# Fitting a minibinder to an AraC/XylS-type domain

The binder covers a patch of helices and loops on a bacterial HTH araC/xylS-type domain-containing protein, where exposed nonpolar side chains lie among polar and charged ones. All structures and binding outcomes here are computed, not measured in a laboratory.

Target sequence: MLSPDTHIQKGFNKEQFEELCAWIDEHIQEKIGWSELMNESGFDHLSIQSSFAKYKSTTPMTWIRKRREDFRALRSQSESSVKFQSLLAK

Starting binder, 66 residues: SSYNLSEEEAKNIVRVNIKVLKENIGKDIDEFKLLVKEFKKRRKKYPKFYKELKKTLEEFEKLLSQ

Predicted structure:
């Protein structure tokens, strides 16, 4: 919860946007819909849309789909790396 | 709905959502409809953007019904 004293809501600043993107990555294996995005960020639908349009040039749902694809690719690489590291530890 | 969406922010939201709808060949039409509803609520403030979104939705519904 951010301080209530700092009070003109203009939509996301870059730090808040980056925090939401980090949260998305941490929860990428779970369902992320609009309820989850609004609850986590504290911002409404149009503010979140505006932030993704500004910083990523896409929609939040398209970004989430892309990140899921990215994490699937990374998991395949990580599983190969873990197998290699297991062999070295012997 | 109490926060101030600037003209430039509205333009960016509309442009990006139309772009995504076209790139995904209507896959996101249900998400696009949600945006149309948001701008319908605000059509007195953003009548041009609402008309653009509504026209775009109608074009895609027509294409998808062919």
């Amino acid at each position: 919860m951010l301080s209530p004293d700092t009070h003109i809501q203009k939509g996301f600043n870059k730090e808040q946007f980056e925090e939401l993107c980090a949260w998305i990555d941490e929860h990428i294996q779970e369902k992320i819909g609009w309820s989850e995005l609004m609850n986590e960020s504290g911002f409404d639908h149009l503010s979140i849309q505006s932030s993704f349009a500004k910083y990523k040039s896409t929609t939040p749902m398209t970004w989430i789909r892309k990140r899921r694809e990215d994490f699937r690719a990374l998991r395949s690489q990580s599983e190969s790396s873990v197998k290699f590291q297991s062999l070295l530890a012997k | 709905s109490s926060y101030n969406l600037s003209e430039e922010e509205a333009k960016n939201i509309v442009r990006v959502n139309i772009k995504v709808l076209k790139e995904n060949i209507g896959k996101d039409i249900d998400e696009f409809k949600l945006l149309v509803k948001e701008f319908k609520k605000r059509r007195k403030k953003y009548p041009k953007f609402y008309k653009e979104l509504k026209k775009t939705l109608e074009e895609f519904e027509k294409l998808l019904s062919q």

Binder helix 1 runs along target L46, Q49, S50, A53 and the S57–T59 loop, while helix 2 faces target W34, H45, L46, M61 and R65. Each variant makes replacements in the working design, the best binder so far, and is compared with it.

## 1. Positions 16 and 34

Binder V16, in helix 1, rests against target A53, S57 and T58; binder L34, in helix 2, grazes target W34 and H45. Is V to K at position 16, with L to M at position 34, likely to strengthen binding?

No, predicted binding is far weaker, and the binder cannot be reliably placed. Burying lysine's charge may be costly, though either replacement could be responsible.

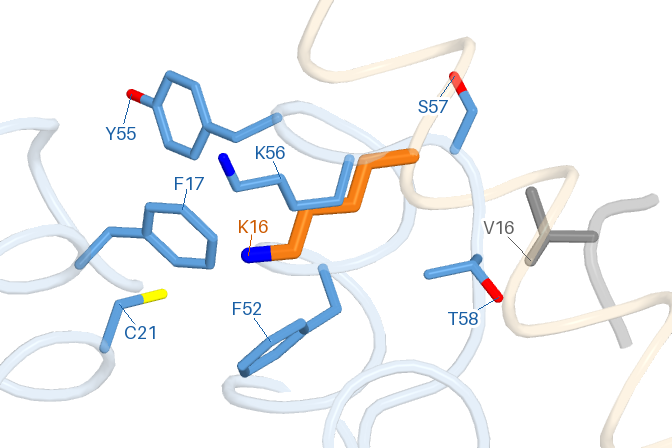
V to K at position 16, overlaid on the earlier pose, with the old side chain gray, the new orange, and target residues including S57 and T58 blue. In every panel, a dashed line is a polar contact in that particular model; the text goes by what most predictions agree on, which may be fewer bonds.

## 2. Positions 16 and 28

Binder V16 contacts target A53, S57 and T58, and binder D28, in helix 2, forms a salt bridge with target R65. Would V to I at position 16, with D to Y at position 28, help or hurt?

The pair is predicted to hurt, leaving the pose uncertain. Isoleucine's extra carbon may crowd a snug site, but its effect is not isolated.

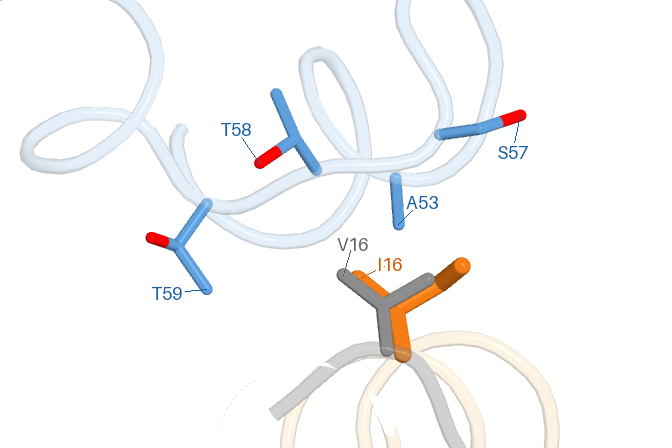
V to I at position 16, with target A53 and S57–T59.

## 3. Positions 13 and 20

In helix 1, binder I13 meets target L46, Q49 and S50, and binder V20 meets target T59. Does I to A at position 13, with V to Y at position 20, make binding poorer?

Yes, much poorer in the prediction, with no dependable pose. Alanine may leave a gap, tyrosine may be too bulky, or both.

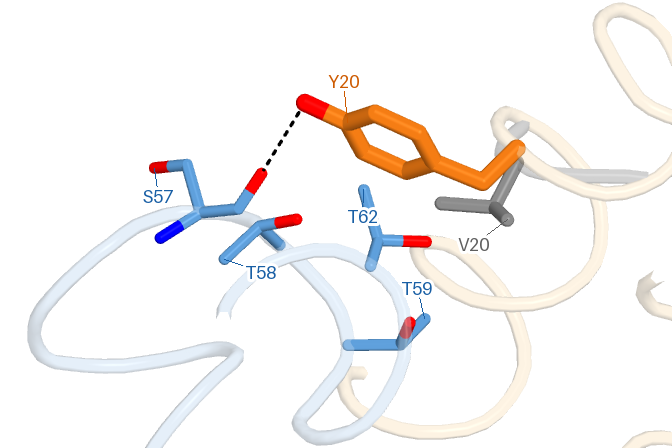
V to Y at position 20, with target S57–T59 and T62.

## 4. Positions 16 and 35

Binder V16 sits against target A53, S57 and T58; binder L35, in helix 2, brushes target H45, L46 and Q49. Would V to Y at position 16, with L to H at position 35, change binding?

Yes, computed binding is far weaker and the arrangement unresolved. Either ring might fit poorly where an aliphatic side chain sat.

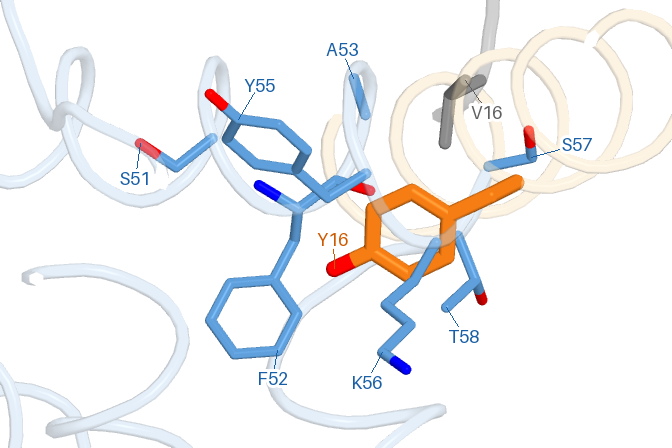
V to Y at position 16, overlaid on the earlier pose near target A53, S57 and T58.

## 5. Positions 15 and 47

Binder R15 in helix 1 and P47 in helix 2 make no consistent target contact. Is R to K at position 15, with P to G at position 47, likely to strengthen binding?

Yes, it is predicted to, and both replacements enter the working design. Neither new residue steadily touches the target, so contacts do not explain the gain.

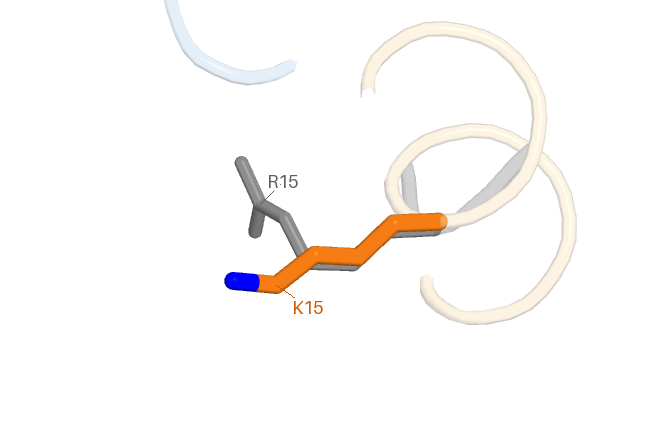
R to K at position 15, with no target residue near enough to draw.

## 6. Position 17

Binder N17, in helix 1, hydrogen-bonds to target Q49. Would N to Q at position 17 help or hurt?

It is predicted to hurt greatly. Glutamine keeps that bond and reaches target T59, but binder E38 loses its packing against target H45. The longer side chain may shift how the helices sit.

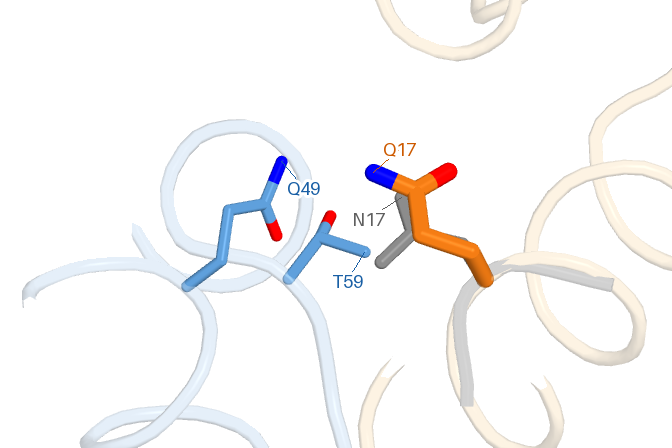
N to Q at position 17, with target Q49 and T59.

## 7. Positions 28 and 31

In helix 2, binder D28 pairs with target R65, while binder E31 hydrogen-bonds to target W34 and lies against M61. Does D to F at position 28, with E to D at position 31, weaken binding?

Yes, modelled binding falls sharply, and no trustworthy pose emerges. Phenylalanine cannot form a salt bridge and aspartate may fall short of target W34, but their effects cannot be separated.

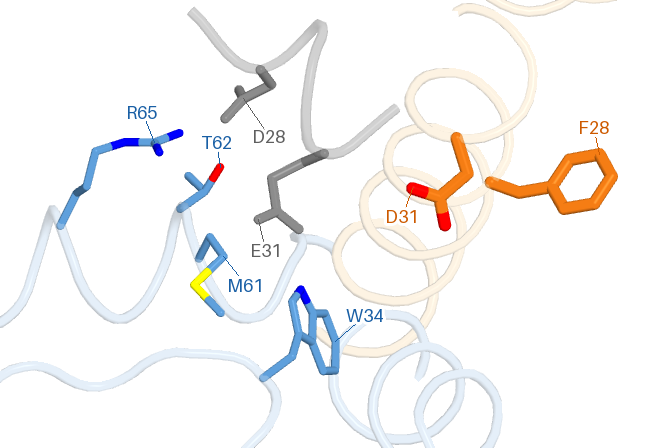
D to F at position 28 and E to D at position 31, overlaid on the earlier pose with target W34, M61, T62 and R65.

## 8. Position 35

Binder L35 only skims target H45, L46 and Q49. Would L to I at position 35 make any difference?

Yes, predicted binding is stronger, and the replacement is kept. Isoleucine settles against target H45 and Q49, although binder E38 stops packing against that histidine. Branching nearer the backbone probably fills this space better.

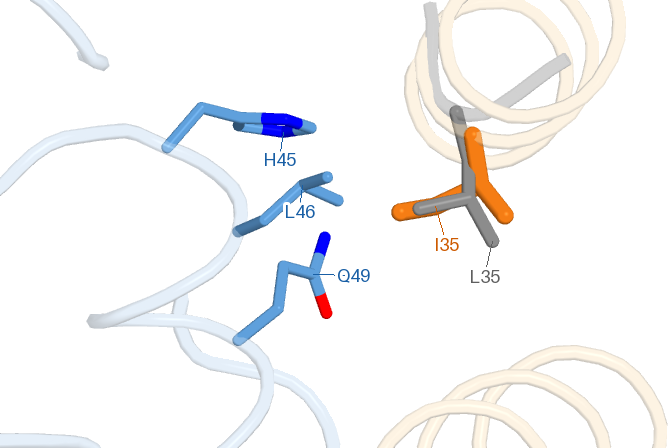
L to I at position 35, with target H45, L46 and Q49.

## 9. Position 38

Binder E38, in helix 2, leans on target L46. Is E to S at position 38 likely to strengthen binding?

No, it is expected to weaken it. Serine still contacts target L46, so the cause is unclear; glutamate's reach or charge may matter.

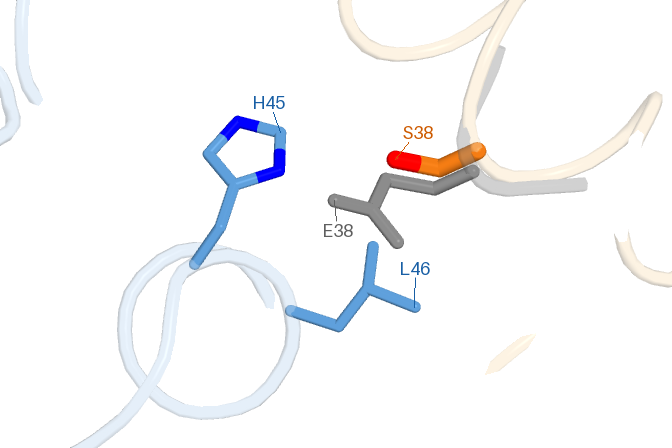
E to S at position 38, with target H45 and L46.

## 10. Position 3

Binder Y3, in the opening loop, lies against target D44, L46 and S47. Would Y to S at position 3 help or hurt?

It hurts predicted binding. Serine hydrogen-bonds to target D44 and S47, and its backbone also bonds to D44. These bonds, which compete with water, may not repay the lost ring packing.

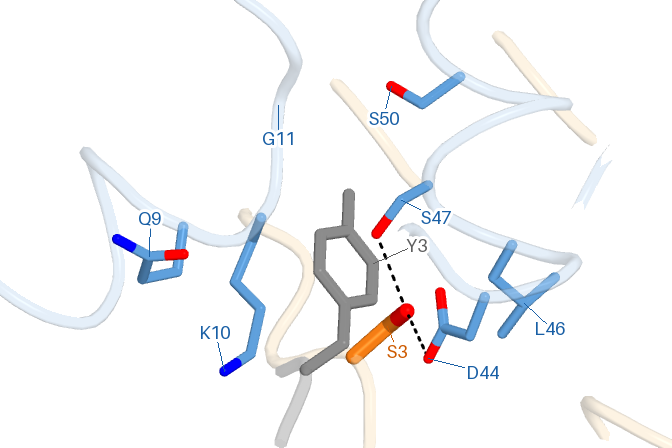
Y to S at position 3, near target D44, L46 and S47.

## 11. Position 20

Binder V20 presses against target T59. Does V to A at position 20 make binding poorer?

No, computed binding improves, and alanine joins the working design. It only grazes target T59 and T62, but binder N17 now contacts target T59 and binder E38 hydrogen-bonds to target H45. Binder K19 loses its bond to the backbone of target S57. A smaller side chain may let the helices settle more favorably.

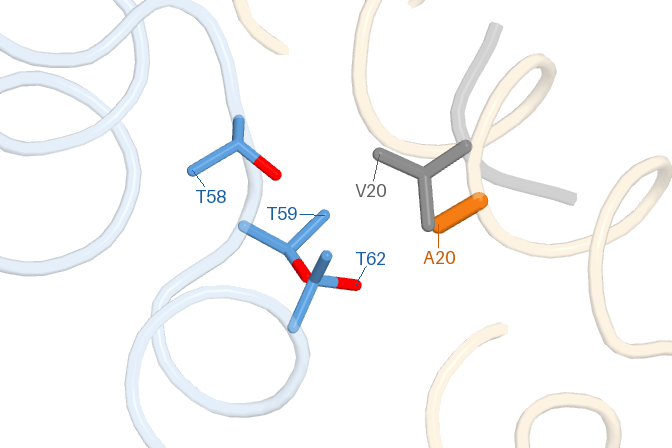
V to A at position 20, with target T58, T59 and T62.

## 12. Position 9

Binder E9, in helix 1, just reaches target S50. Would E to T at position 9 alter binding?

Yes, it is predicted to weaken it. Threonine makes the same glancing contact, which leaves the loss unexplained; its lower tendency to form helices might contribute.

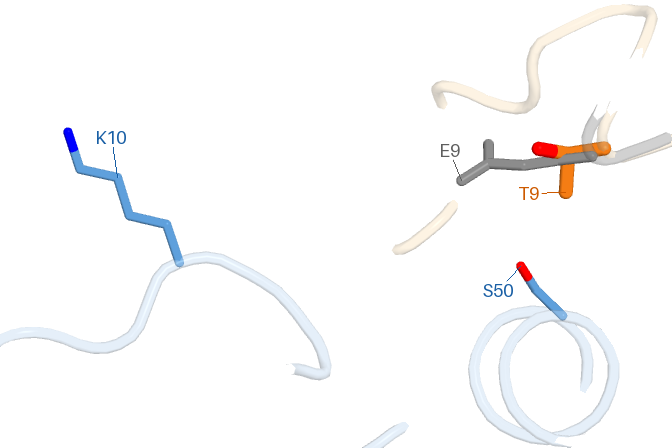
E to T at position 9, with target K10 and S50.

## 13. Position 16

Binder V16 now nestles among target A53, S57, T58 and T59. Is V to Q at position 16 likely to strengthen binding?

No, predicted binding is far weaker, with no reliable placement. This lone replacement suggests that a longer, polar side chain suits the site poorly.

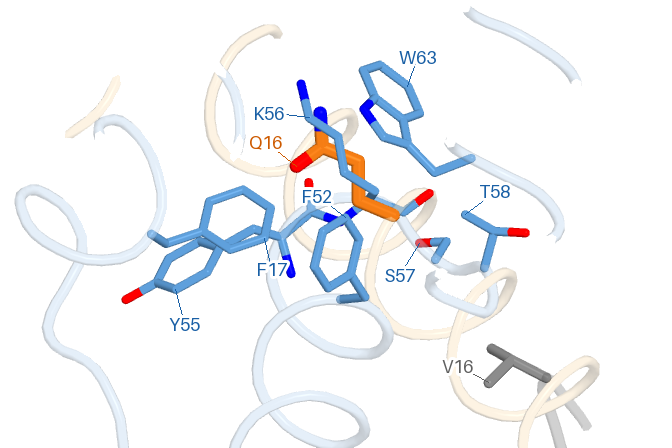
V to Q at position 16, overlaid on the earlier pose near target F52, S57 and T58.

## 14. Positions 5 and 16

Binder L5, in the opening loop, contacts target L46, and binder V16 contacts target A53 and S57–T59. Would L to M at position 5, with V to D at position 16, help or hurt?

The pair badly hurts modelled binding and leaves the pose in doubt. Burying aspartate's charge is a plausible cause, though methionine may contribute.

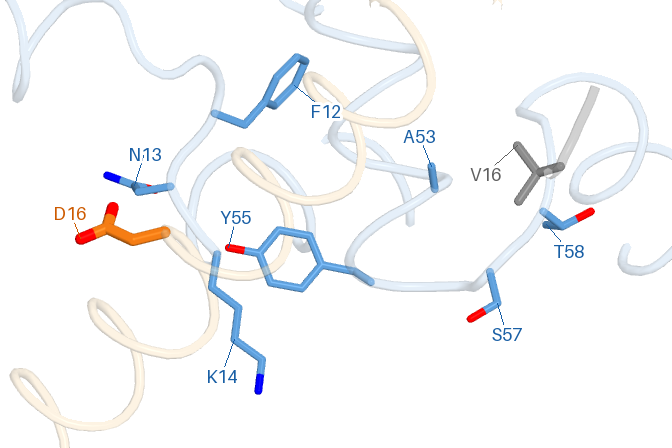
V to D at position 16, overlaid on the earlier pose near target A53, S57 and T58.

## 15. Positions 27 and 38

In helix 2, binder K27 brushes target R65, while binder E38 hydrogen-bonds to target H45 and rests against it and L46. Does K to V at position 27, with E to K at position 38, weaken binding?

Yes, according to the prediction. Valine adds packing against target R65, as does binder L34 against target H45. Lysine keeps glutamate's packing but loses its hydrogen bond, which may outweigh those additions.

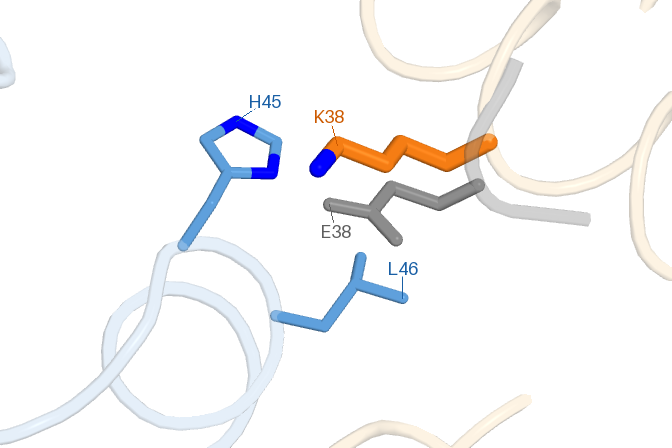
E to K at position 38, with target H45 and L46.

## 16. Positions 3 and 25

In the current working design, loop residues Y3 and I25 have no persistent target contact. Would Y to H at position 3, with I to G at position 25, change binding?

Yes, it is predicted to be stronger, and both replacements are kept. Histidine lightly touches target Q9, D44 and S47, while glycine has no steady contact. Such faint contacts do not explain the gain, and neither replacement can take sole credit.

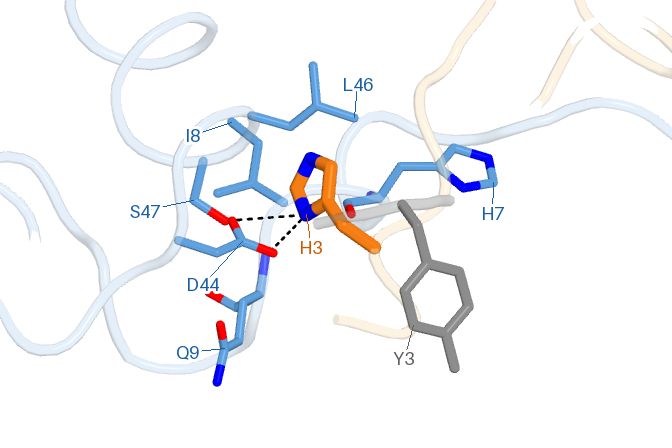
Y to H at position 3, near target Q9, D44 and S47.

## 17. Position 28

Binder D28 holds its salt bridge with target R65. Is D to Y at position 28 likely to strengthen binding?

No, predicted binding is about the same, so aspartate stays. Tyrosine lies against target T59 and hydrogen-bonds to it, while binder S2 and N24 gain hydrogen bonds to target D44 and R65, respectively. These may offset the lost bridge. The result also points toward isoleucine as the problem in variant 2, although the surrounding sequence differs.

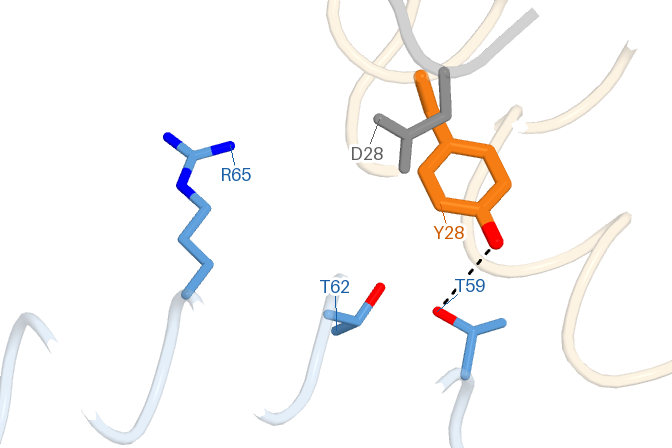
D to Y at position 28, with target T59, T62 and R65.

## What this target wants

The best design combines variants 5, 8, 11 and 16, carrying H3, K15, A20, G25, I35 and G47. Its interface is confidently modelled, and its predicted binding is far better than at the start.

Final sequence: SSHNLSEEEAKNIVKVNIKALKENGGKDIDEFKLIVKEFKKRRKKYGKFYKELKKTLEEFEKLLSQ

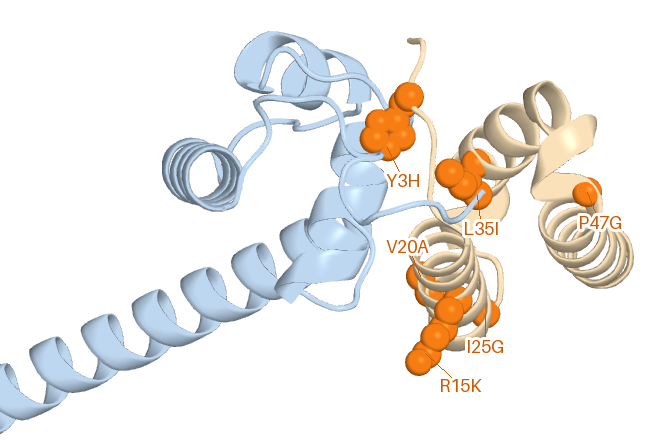
The final complex, with the target pale blue, the binder pale orange, and side chains that differ from the start as orange spheres.

On binder helix 1, the predictions favor compact, nonpolar V16 against target A53 and S57–T59, the short amide of N17 bonding to target Q49, and a small residue at position 20. Binder I13 adds packing against target Q49 and S50.

On helix 2, they favor branched I35 against target H45 and Q49, and glutamate at position 38 bonding to target H45. Binder E31 bonds to target W34, though its role is never tested alone. Position 28 accepts either aspartate paired with target R65 or tyrosine against target T59. Binder L5 and R42 cover target L46, and binder S1 bonds to target D44.

The predictions argue against larger or polar residues at position 16, lengthening the amide at 17, serine at 3 or 38, and threonine at 9. Overall, they appear to favor a close fit over simply adding contacts.